# Designing a minibinder for RsfS

The target is ribosomal silencing factor RsfS from Planctomycetota.

Target sequence: MTDDSQNQEELEGSIPSSDRLRRADGPDAEQRYARSLELARAGVVVAYENGGRDIKLLDMRQQSSMFDYFVVATGSSRRQLHAISEDIDHKLEDDLQDKRMGLEGYDNSRWILLDYGSVVFHLFDDEAREYYSLESLWAGAEEIDISDLLQDT

Starting binder sequence: MPRLRWRAANLTPEEREEVAADIRRILDRILSDPDAPPMARFLVGIIGREQLLRLVEEEEERRRRR

Co-folded model of the target and the binder:
Amino acid sequence: MTDDSQNQEELEGSIPSSDRLRRADGPDAEQRYARSLELARAGVVVAYENGGRDIKLLDMRQQSSMFDYFVVATGSSRRQLHAISEDIDHKLEDDLQDKRMGLEGYDNSRWILLDYGSVVFHLFDDEAREYYSLESLWAGAEEIDISDLLQDT
Amino acid sequence: MPRLRWRAANLTPEEREEVAADIRRILDRILSDPDAPPMARFLVGIIGREQLLRLVEEEEERRRRR
Repeated sequence: MTDDSQNQEELEGSIPSSDRLRRADGPDAEQRYARSLELARAGVVVAYENGGRDIKLLDMRQQSSMFDYFVVATGSSRRQLHAISEDIDHKLEDDLQDKRMGLEGYDNSRWILLDYGSVVFHLFDDEAREYYSLESLWAGAEEIDISDLLQDT
Repeated sequence: MPRLRWRAANLTPEEREEVAADIRRILDRILSDPDAPPMARFLVGIIGREQLLRLVEEEEERRRRR
């Protein structure tokens, strides 16, 4: 009839608890977030140096369990969007040793997506930025202050 | 667009419903558009679903606190 702690263990382990999901304690998590932020900030600088507009860095960690940061930028032409995309790829791989995991939307250049895993870059033309309304989807995310990165010196 | 349009933790019930409707509308627009990047559909589907779940979790916590 009775038995042992194995039955209690199964009952206690059947429902997830918040303790199991609090993986942000520990130096490895802090290093991952700092690395992700380093990649995101480097991409912001590249987008700005290539004339990108309306650049935002969004802290996605409270909005998603899969992503740390999104960077959103707008370009005025296909050529400019290509340049931003290619220079982000070059900067992150050559200077920060982080290879892109995916690239989509490059050909039509309305919405170019560069996937670096925990960091994703979203590059839009003006019309697409408004049409897809992604800022509204992510409006609950904290914007990280990047004013120090958007200076001409 | 100001980032202060909403924050999940501080929404009234009416604002929460409007935000959820906006999220669903944006998701429908992106997920039905063949011109949207395929990975973009995946990303926004995950994120939009997680944001909707957070709105539900906050409503349930409010009920528990009363």

All structures and outcomes here are computed rather than measured, so every statement about binding is a prediction from a modeled interface.

## The binder's loops and second helix

What happens when the starting binder receives M1P+R7K+M39K?

Prediction: A gain, and this mutant becomes the working design. Binder positions 1 and 7 have no steady target contact before or after. In helix 2, Met39 packs against the target's Glu104 and Leu113, with a backbone hydrogen bond to Glu104, whereas Lys39 only grazes Glu104. A positive charge may suit this acidic neighbor, but the contacts do not explain the gain.

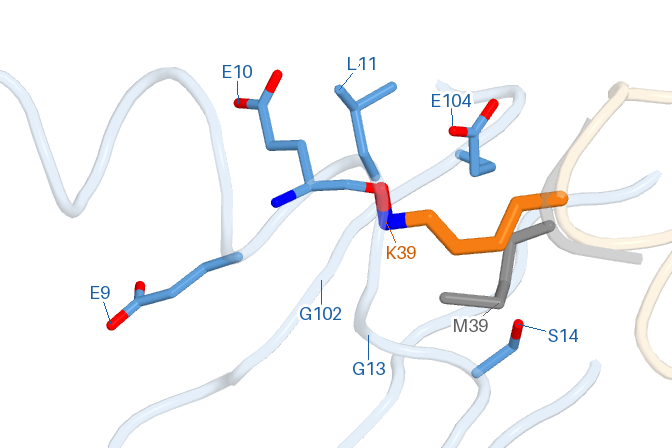
M39K near target Gly102 and Glu104, with the old side chain in gray, the new one in orange and target residues in blue. The close-ups each come from a single predicted structure, whose polar contacts are dashed; the text goes by what most predictions agree on, which may be fewer bonds.

How does the working design respond to I26A+P37H+F42M+Q51M?

Prediction: The calculation disfavors the mutant and cannot place it reliably. Binder Ile26 ordinarily rests on target Ser133, Ser136 and Leu137, and binder Pro37 on target Glu104 and Trp111; Phe42 has no steady partner. Binder Gln51 hydrogen-bonds to target Gln63 and the Leu137 backbone. Alanine offers less packing surface and methionine lacks glutamine's amide, so several causes are plausible.

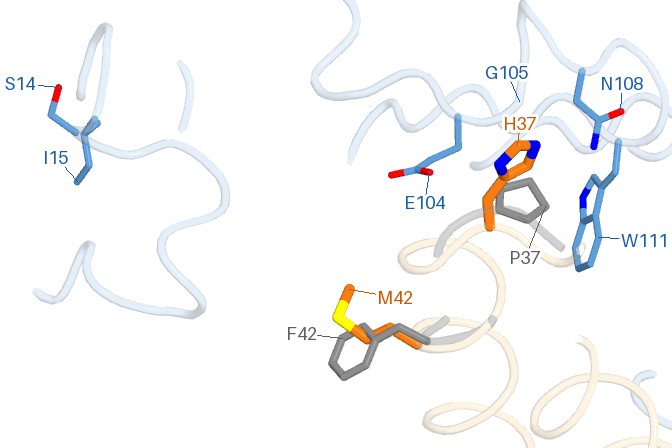
P37H and F42M, with target Glu104, Asn108 and Trp111.

What does L4R+A40F+Q51N do?

Prediction: A loss, with no dependable binding arrangement. In the working design, Leu4 only brushes target Ala139, while Ala40 sits against target Trp111. Phenylalanine needs much more room there, and asparagine at binder position 51 may be too short to keep glutamine's hydrogen bonds.

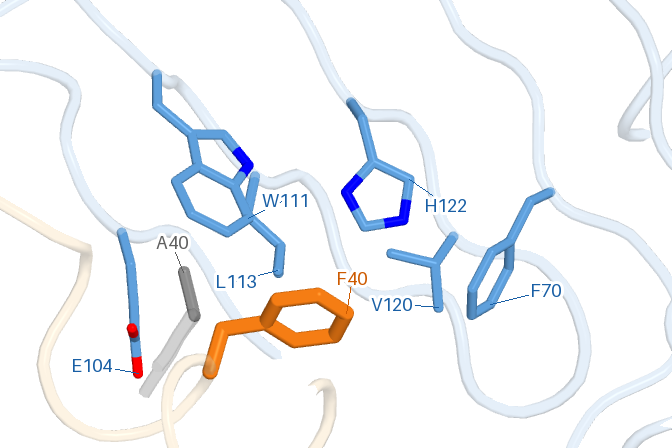
A40F among target Trp111, Leu113 and His122.

How does W6Q+I47L+E50S+Q51H fare?

Prediction: It is computed to be strongly unfavorable, and its placement is uncertain. The mutations remove the binder's Trp6 ring from target Ala139 and Gly140, reshape Ile47 where it meets target Phe67 and Phe70, and replace the hydrogen-bonding Gln51. Binder Glu50 has only marginal contacts to lose. No single mutation can be blamed.

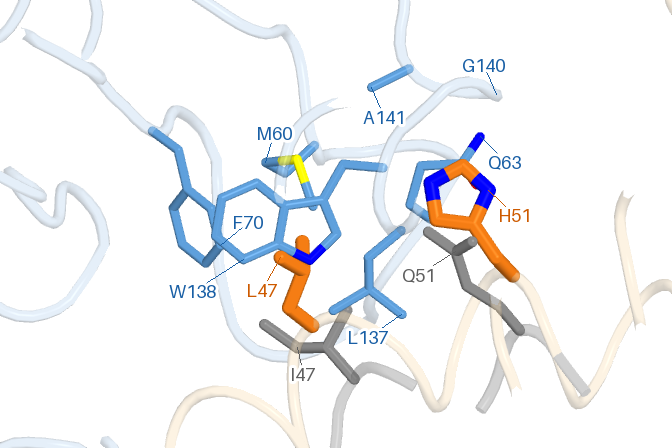
I47L and Q51H laid onto the earlier design's pose, near target Gln63, Phe70 and Leu137.

## The helix faces and the connecting loop

What follows from I30V alone, in helix 1?

Prediction: The calculation favors it, and it joins the working design. Like isoleucine, binder Val30 packs against target Trp111 and Tyr132. Nearby, binder Asp22, Ile26 and Arg29 pick up contacts with target Ser136, Leu134 and Tyr132, respectively, although binder Gln51 loses its bond to the target's Leu137 backbone. Trimming a methyl group may let helix 1 settle more snugly while keeping a nonpolar side chain against the aromatic rings.

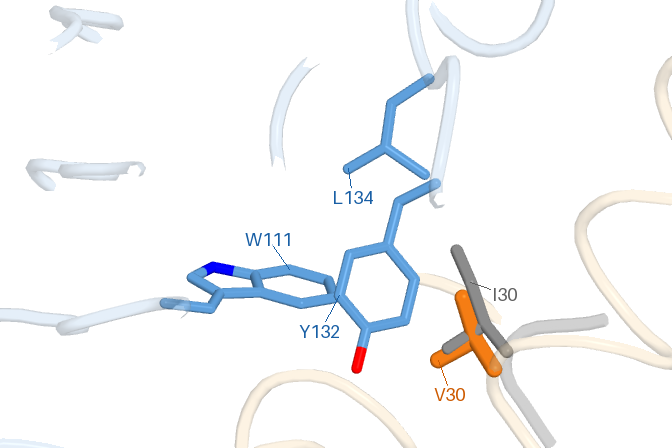
I30V beside target Trp111, Tyr132 and Leu134.

What is the effect of R5F+D35V+L43G+E50V?

Prediction: A large loss, and no trustworthy model of the complex. Binder Arg5, Asp35 and Glu50 only skim the target, but Leu43 lies against target Phe67 and Phe70. Glycine removes that hydrophobic side chain and tends to destabilize helices, making L43G the likeliest cause, though it is not tested alone.

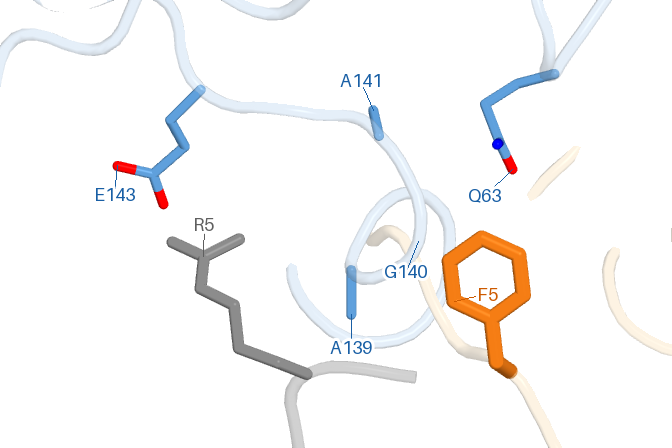
R5F laid onto the earlier design's pose, near target Ala139, Ala141 and Glu143.

Where does V19L+D35A+L43I+I46M lead?

Prediction: To a gain, so all four mutations are carried forward. Binder Leu19 reaches target Ser136, where valine makes no steady contact. Binder Ile43 keeps target Phe67 and Phe70 and adds Val120, while binder Met46 extends from target Met66 to Phe67. Ala35, like the aspartate before it, hardly engages the target. Fuller nonpolar packing probably helps, but the credit belongs to the set.

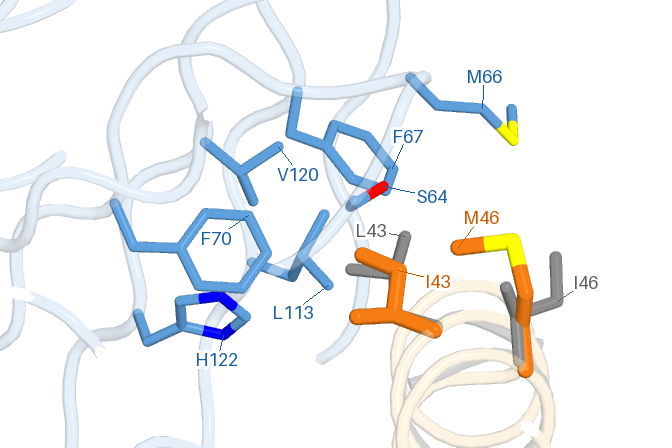
L43I and I46M by target Met66, Phe67, Phe70 and Val120.

What comes of A35L+A40F+Q51I?

Prediction: The combination is computed to be unfavorable. Binder Phe40 spreads beyond target Trp111 to Leu113, Phe124 and Leu134. Binder Ile51 packs on target Leu137, which Gln51 by now only grazes, and Leu35 has no steady partner. Meanwhile, binder Val30 loses target Trp111, and binder Ile26 loses target Ser136 and Leu137. The bulky ring may gain its contacts by displacing helix 1.

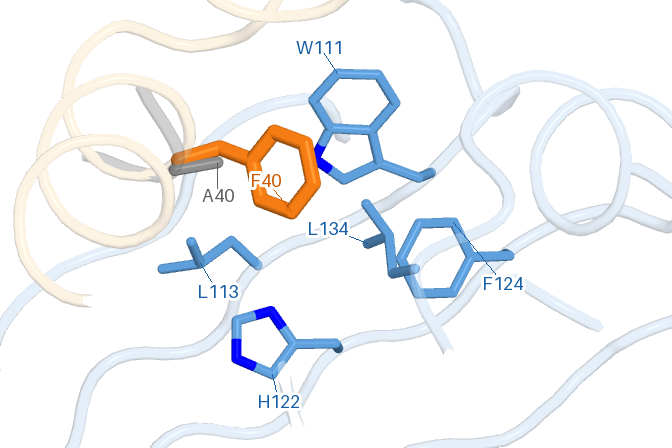
A40F with target Trp111, Leu113, Phe124 and Leu134.

## Helix 1 and the target's tyrosines

How does P2R+R29K+D33N+F42M compare with the working design?

Prediction: It is strongly disfavored by the calculation. The binder shifts on the target. Binder Lys29 keeps arginine's hydrogen bond to the target's Tyr131 backbone but loses its packing on Tyr131 and Tyr132. Binder Asn33 still bonds to target Tyr132, Met42 gives up phenylalanine's contact with target Met66, and position 2 stays uninvolved. Arginine's flat guanidinium group may suit the tyrosine rings better than lysine's tip does.

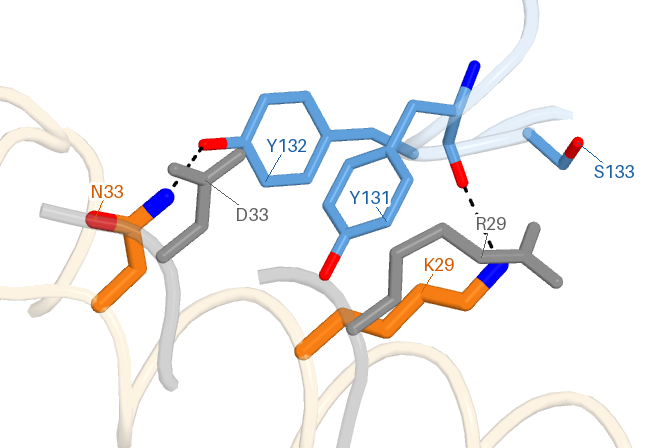
R29K and D33N beside target Tyr131, Tyr132 and Ser133.

What happens with R5Q+D22R+R29H+D33E?

Prediction: A loss. Binder Arg22 touches target Ser136 without aspartate's hydrogen bond, and the longer Glu33 loses the bond to target Tyr132. Binder His29 retains target Tyr131 but not Tyr132, while position 5 gives up a faint contact with target Gly140. These polar contacts appear to depend on side-chain length and geometry, since keeping the charge at position 33 does not preserve its bond.

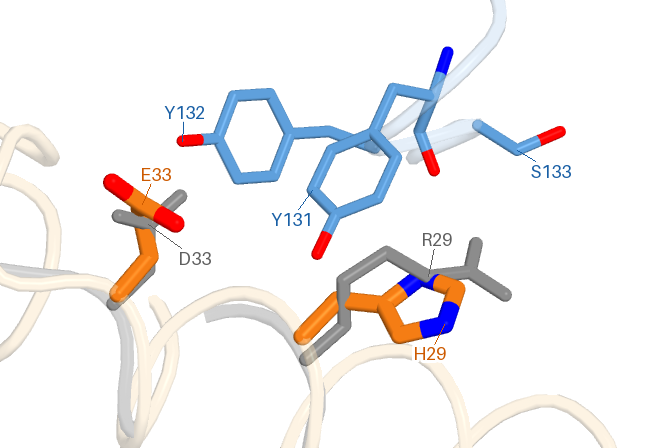
R29H and D33E alongside target Tyr131 and Tyr132.

What does the pair I26V+F42M do?

Prediction: No appreciable change, so the working design stays. Binder Ile26 packs on target Leu134, Ser136 and Leu137, whereas valine makes only glancing contacts. Binder Met42 again lacks the contact with target Met66, and Asp22 lets go of target Ser136. New contacts may compensate: binder Ile23 meets target Ser136, and binder Arg29 bonds to the target's Tyr132 backbone.

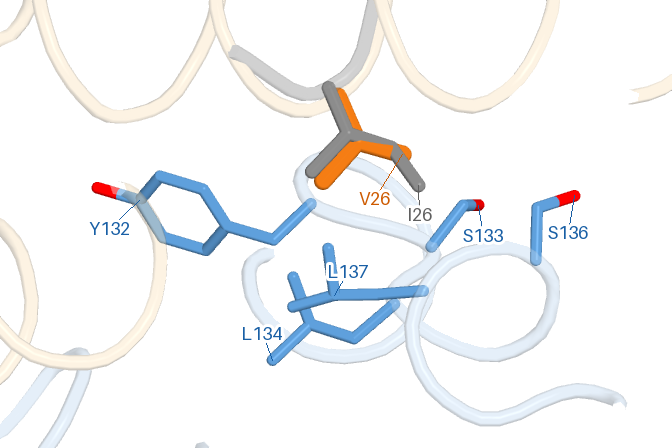
I26V near target Leu134, Ser136 and Leu137.

## The hydrophobic surface and its rim

How does A35Y+I43L fare?

Prediction: The calculation finds it about neutral, and it is not kept. Binder Leu43 holds target Phe67 and Phe70, trading Val120 for His122. Position 35 swaps a slight touch on target Tyr132 for one on Asn108, and binder Trp6 leaves target Gly140. The aromatic patch seems to accept either leucine or isoleucine.

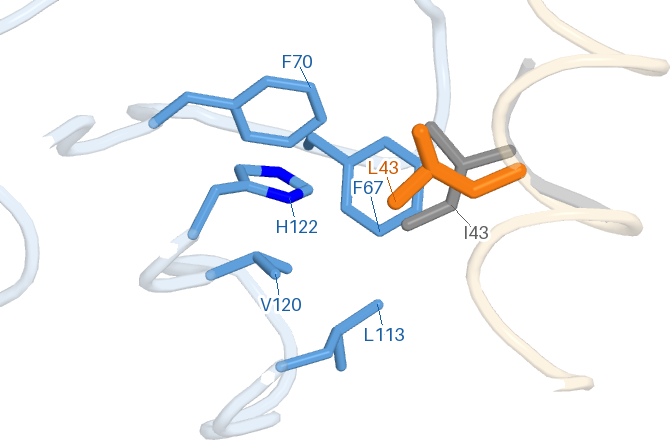
I43L among target Phe67, Phe70, Val120 and His122.

What about A8F alone, in the binder's N-terminal loop?

Prediction: Essentially no change, and the mutation is set aside. Binder Ala8 has no steady partner, and phenylalanine merely brushes target Gly140, while binder Trp6 loses its packing there. The added ring apparently finds no pocket to fill.

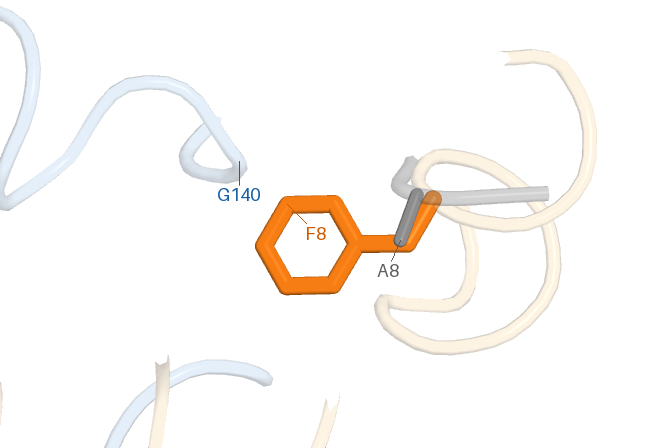
A8F near target Gly140, with the old binder laid onto the new pose.

What is the result of D22N+A36W+Q51M?

Prediction: A large loss. Binder Asn22 lacks aspartate's hydrogen bond to target Ser136. Binder Trp36 keeps alanine's contact with target Trp111 and adds Tyr132, and Met51 packs on target Gln63. Despite these and other new contacts, binder Asp33 loses its bond to target Tyr132, Pro37 loses target Trp111, and Ile26 loses target Ser136. Tryptophan may crowd the connecting loop, though the other mutations could contribute.

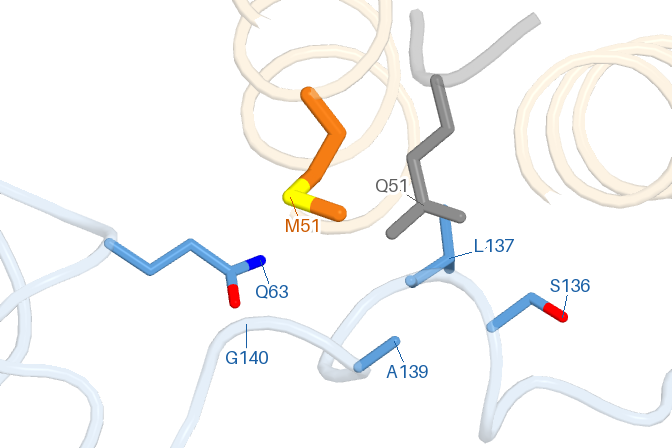
Q51M near target Gln63 and Leu137.

How does the interface respond to W6T+P38A+I43S+Q51H?

Prediction: The mutant is computed to be highly unfavorable. Binder Ser43 retains only target Phe67, losing Phe70 and Val120; a small polar group is probably a poor match for that oily surface. Binder Thr6 misses target Gly140, Ala38 replaces proline's packing on target Glu104 with a backbone hydrogen bond, and His51 remains marginal. Binder Leu19 and Asp22 also release target Ser136.

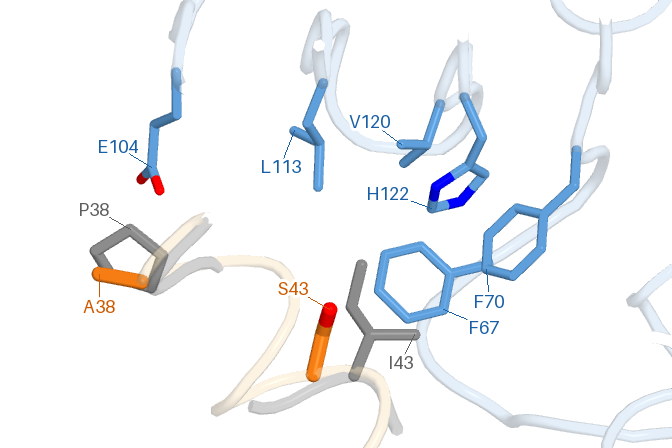
I43S and P38A, with target Phe67, Phe70, Glu104 and Val120.

What follows from V30A+P38V+A40V+M46Q?

Prediction: The calculation strongly disfavors it and finds no reliable placement. All four binder positions normally pack on the target: Val30 on Trp111 and Tyr132, Pro38 on Glu104, Ala40 on Trp111, and Met46 on Met66 and Phe67. Alanine may be too small at 30, valine too bulky at 40, or glutamine too polar at 46; these possibilities cannot be separated.

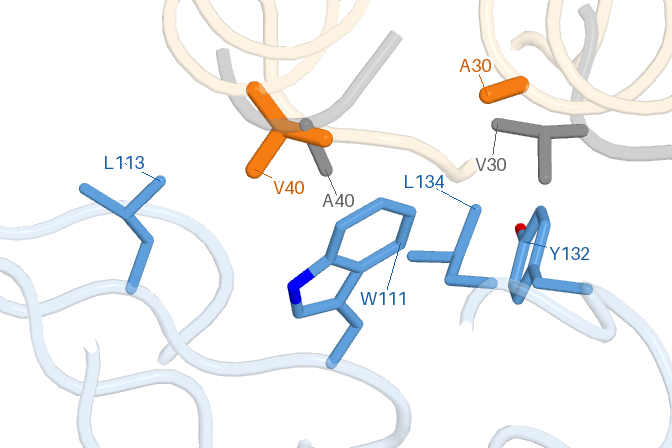
A40V and V30A around target Trp111 and Tyr132.

What does I43L+Q51L do?

Prediction: A large loss, with the binder's position left in doubt. In the working design, Ile43 packs on target Phe67, Phe70 and Val120, while Gln51 lightly touches target Gln63 and Leu137. Because I43L is tolerated alongside A35Y, suspicion falls on Q51L or on the pairing. Glutamine's faint contacts do not account for so large an effect.

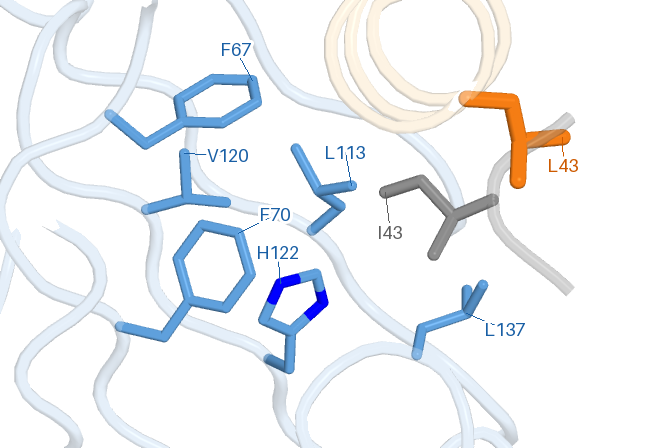
I43L with target Phe67, Phe70, Val120 and Leu137.

What is the effect of R3E+L53R?

Prediction: The pair is favored by the calculation and enters the working design. Binder Arg3 only grazes target Gln62, and Glu3 has no steady partner. Position 53, in helix 2, makes no steady target contact as either leucine or arginine. Direct contacts leave this gain unexplained.

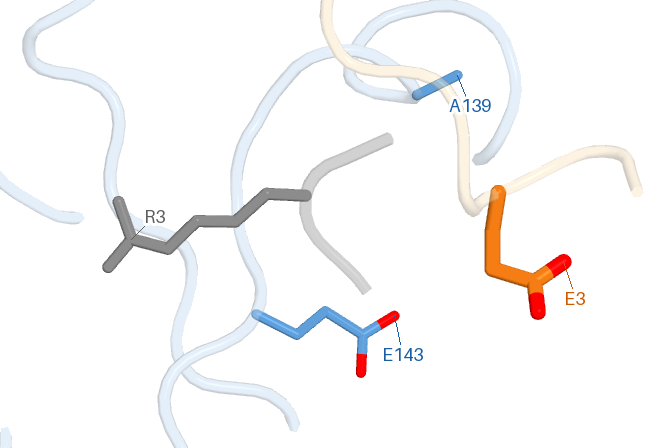
R3E with target Ala139 and Glu143, the old binder laid onto the new pose.

## What RsfS wants from a binder

The best design carries M1P+R3E+R7K+V19L+I30V+D35A+M39K+L43I+I46M+L53R. It shows a large predicted gain over the start, with a confidently modeled interface.

Final binder sequence: PPELRWKAANLTPEEREELAADIRRILDRVLSDPAAPPKARFIVGMIGREQLRRLVEEEEERRRRR

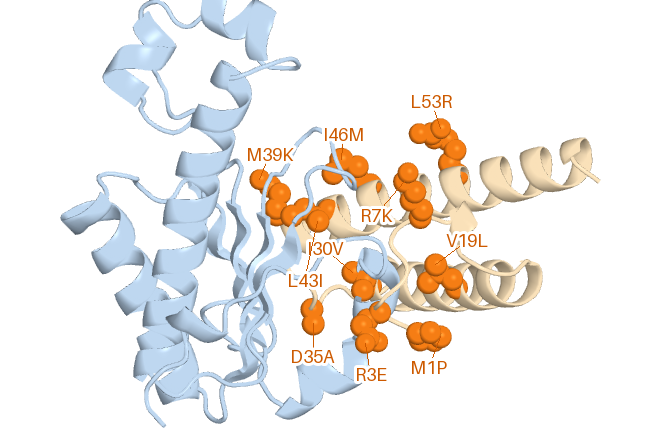
The whole final complex, with the target in pale blue, the binder in pale orange and side chains that differ from the start as orange spheres.

The predictions favor nonpolar side chains along helix 2. Binder Phe42, Ile43, Met46 and Ile47 together cover target Met66, Phe67, Phe70 and Val120. Position 43 tolerates isoleucine or leucine, whereas mutants with glycine or serine there show large predicted losses. Binder Ile23, Ile26, Val44 and Ile47 surround target Leu137.

Around target Trp111, the predictions favor compact binder residues: Val30, Ala36, Pro37 and Ala40. I30V is the only gain traced to a single mutation. Every mutant that enlarges position 36 or 40 is disfavored, even when it adds contacts, though each carries other mutations too.

At the rim, the favored design pairs binder Asp22 with target Ser136, Arg29 with the target's Tyr131 and Tyr132, and Asp33 with target Tyr132. In the final model, binder Lys39 forms a salt bridge with target Asp115, while binder Gln51 and Arg54 hydrogen-bond to target Gln63 and the Gln62 backbone, respectively. Every mutant replacing Gln51 is disfavored, although none changes it alone.

Overall, the predictions favor keeping these polar partners, maintaining hydrophobic cover over the target's phenylalanines, and avoiding extra bulk beside its Trp111.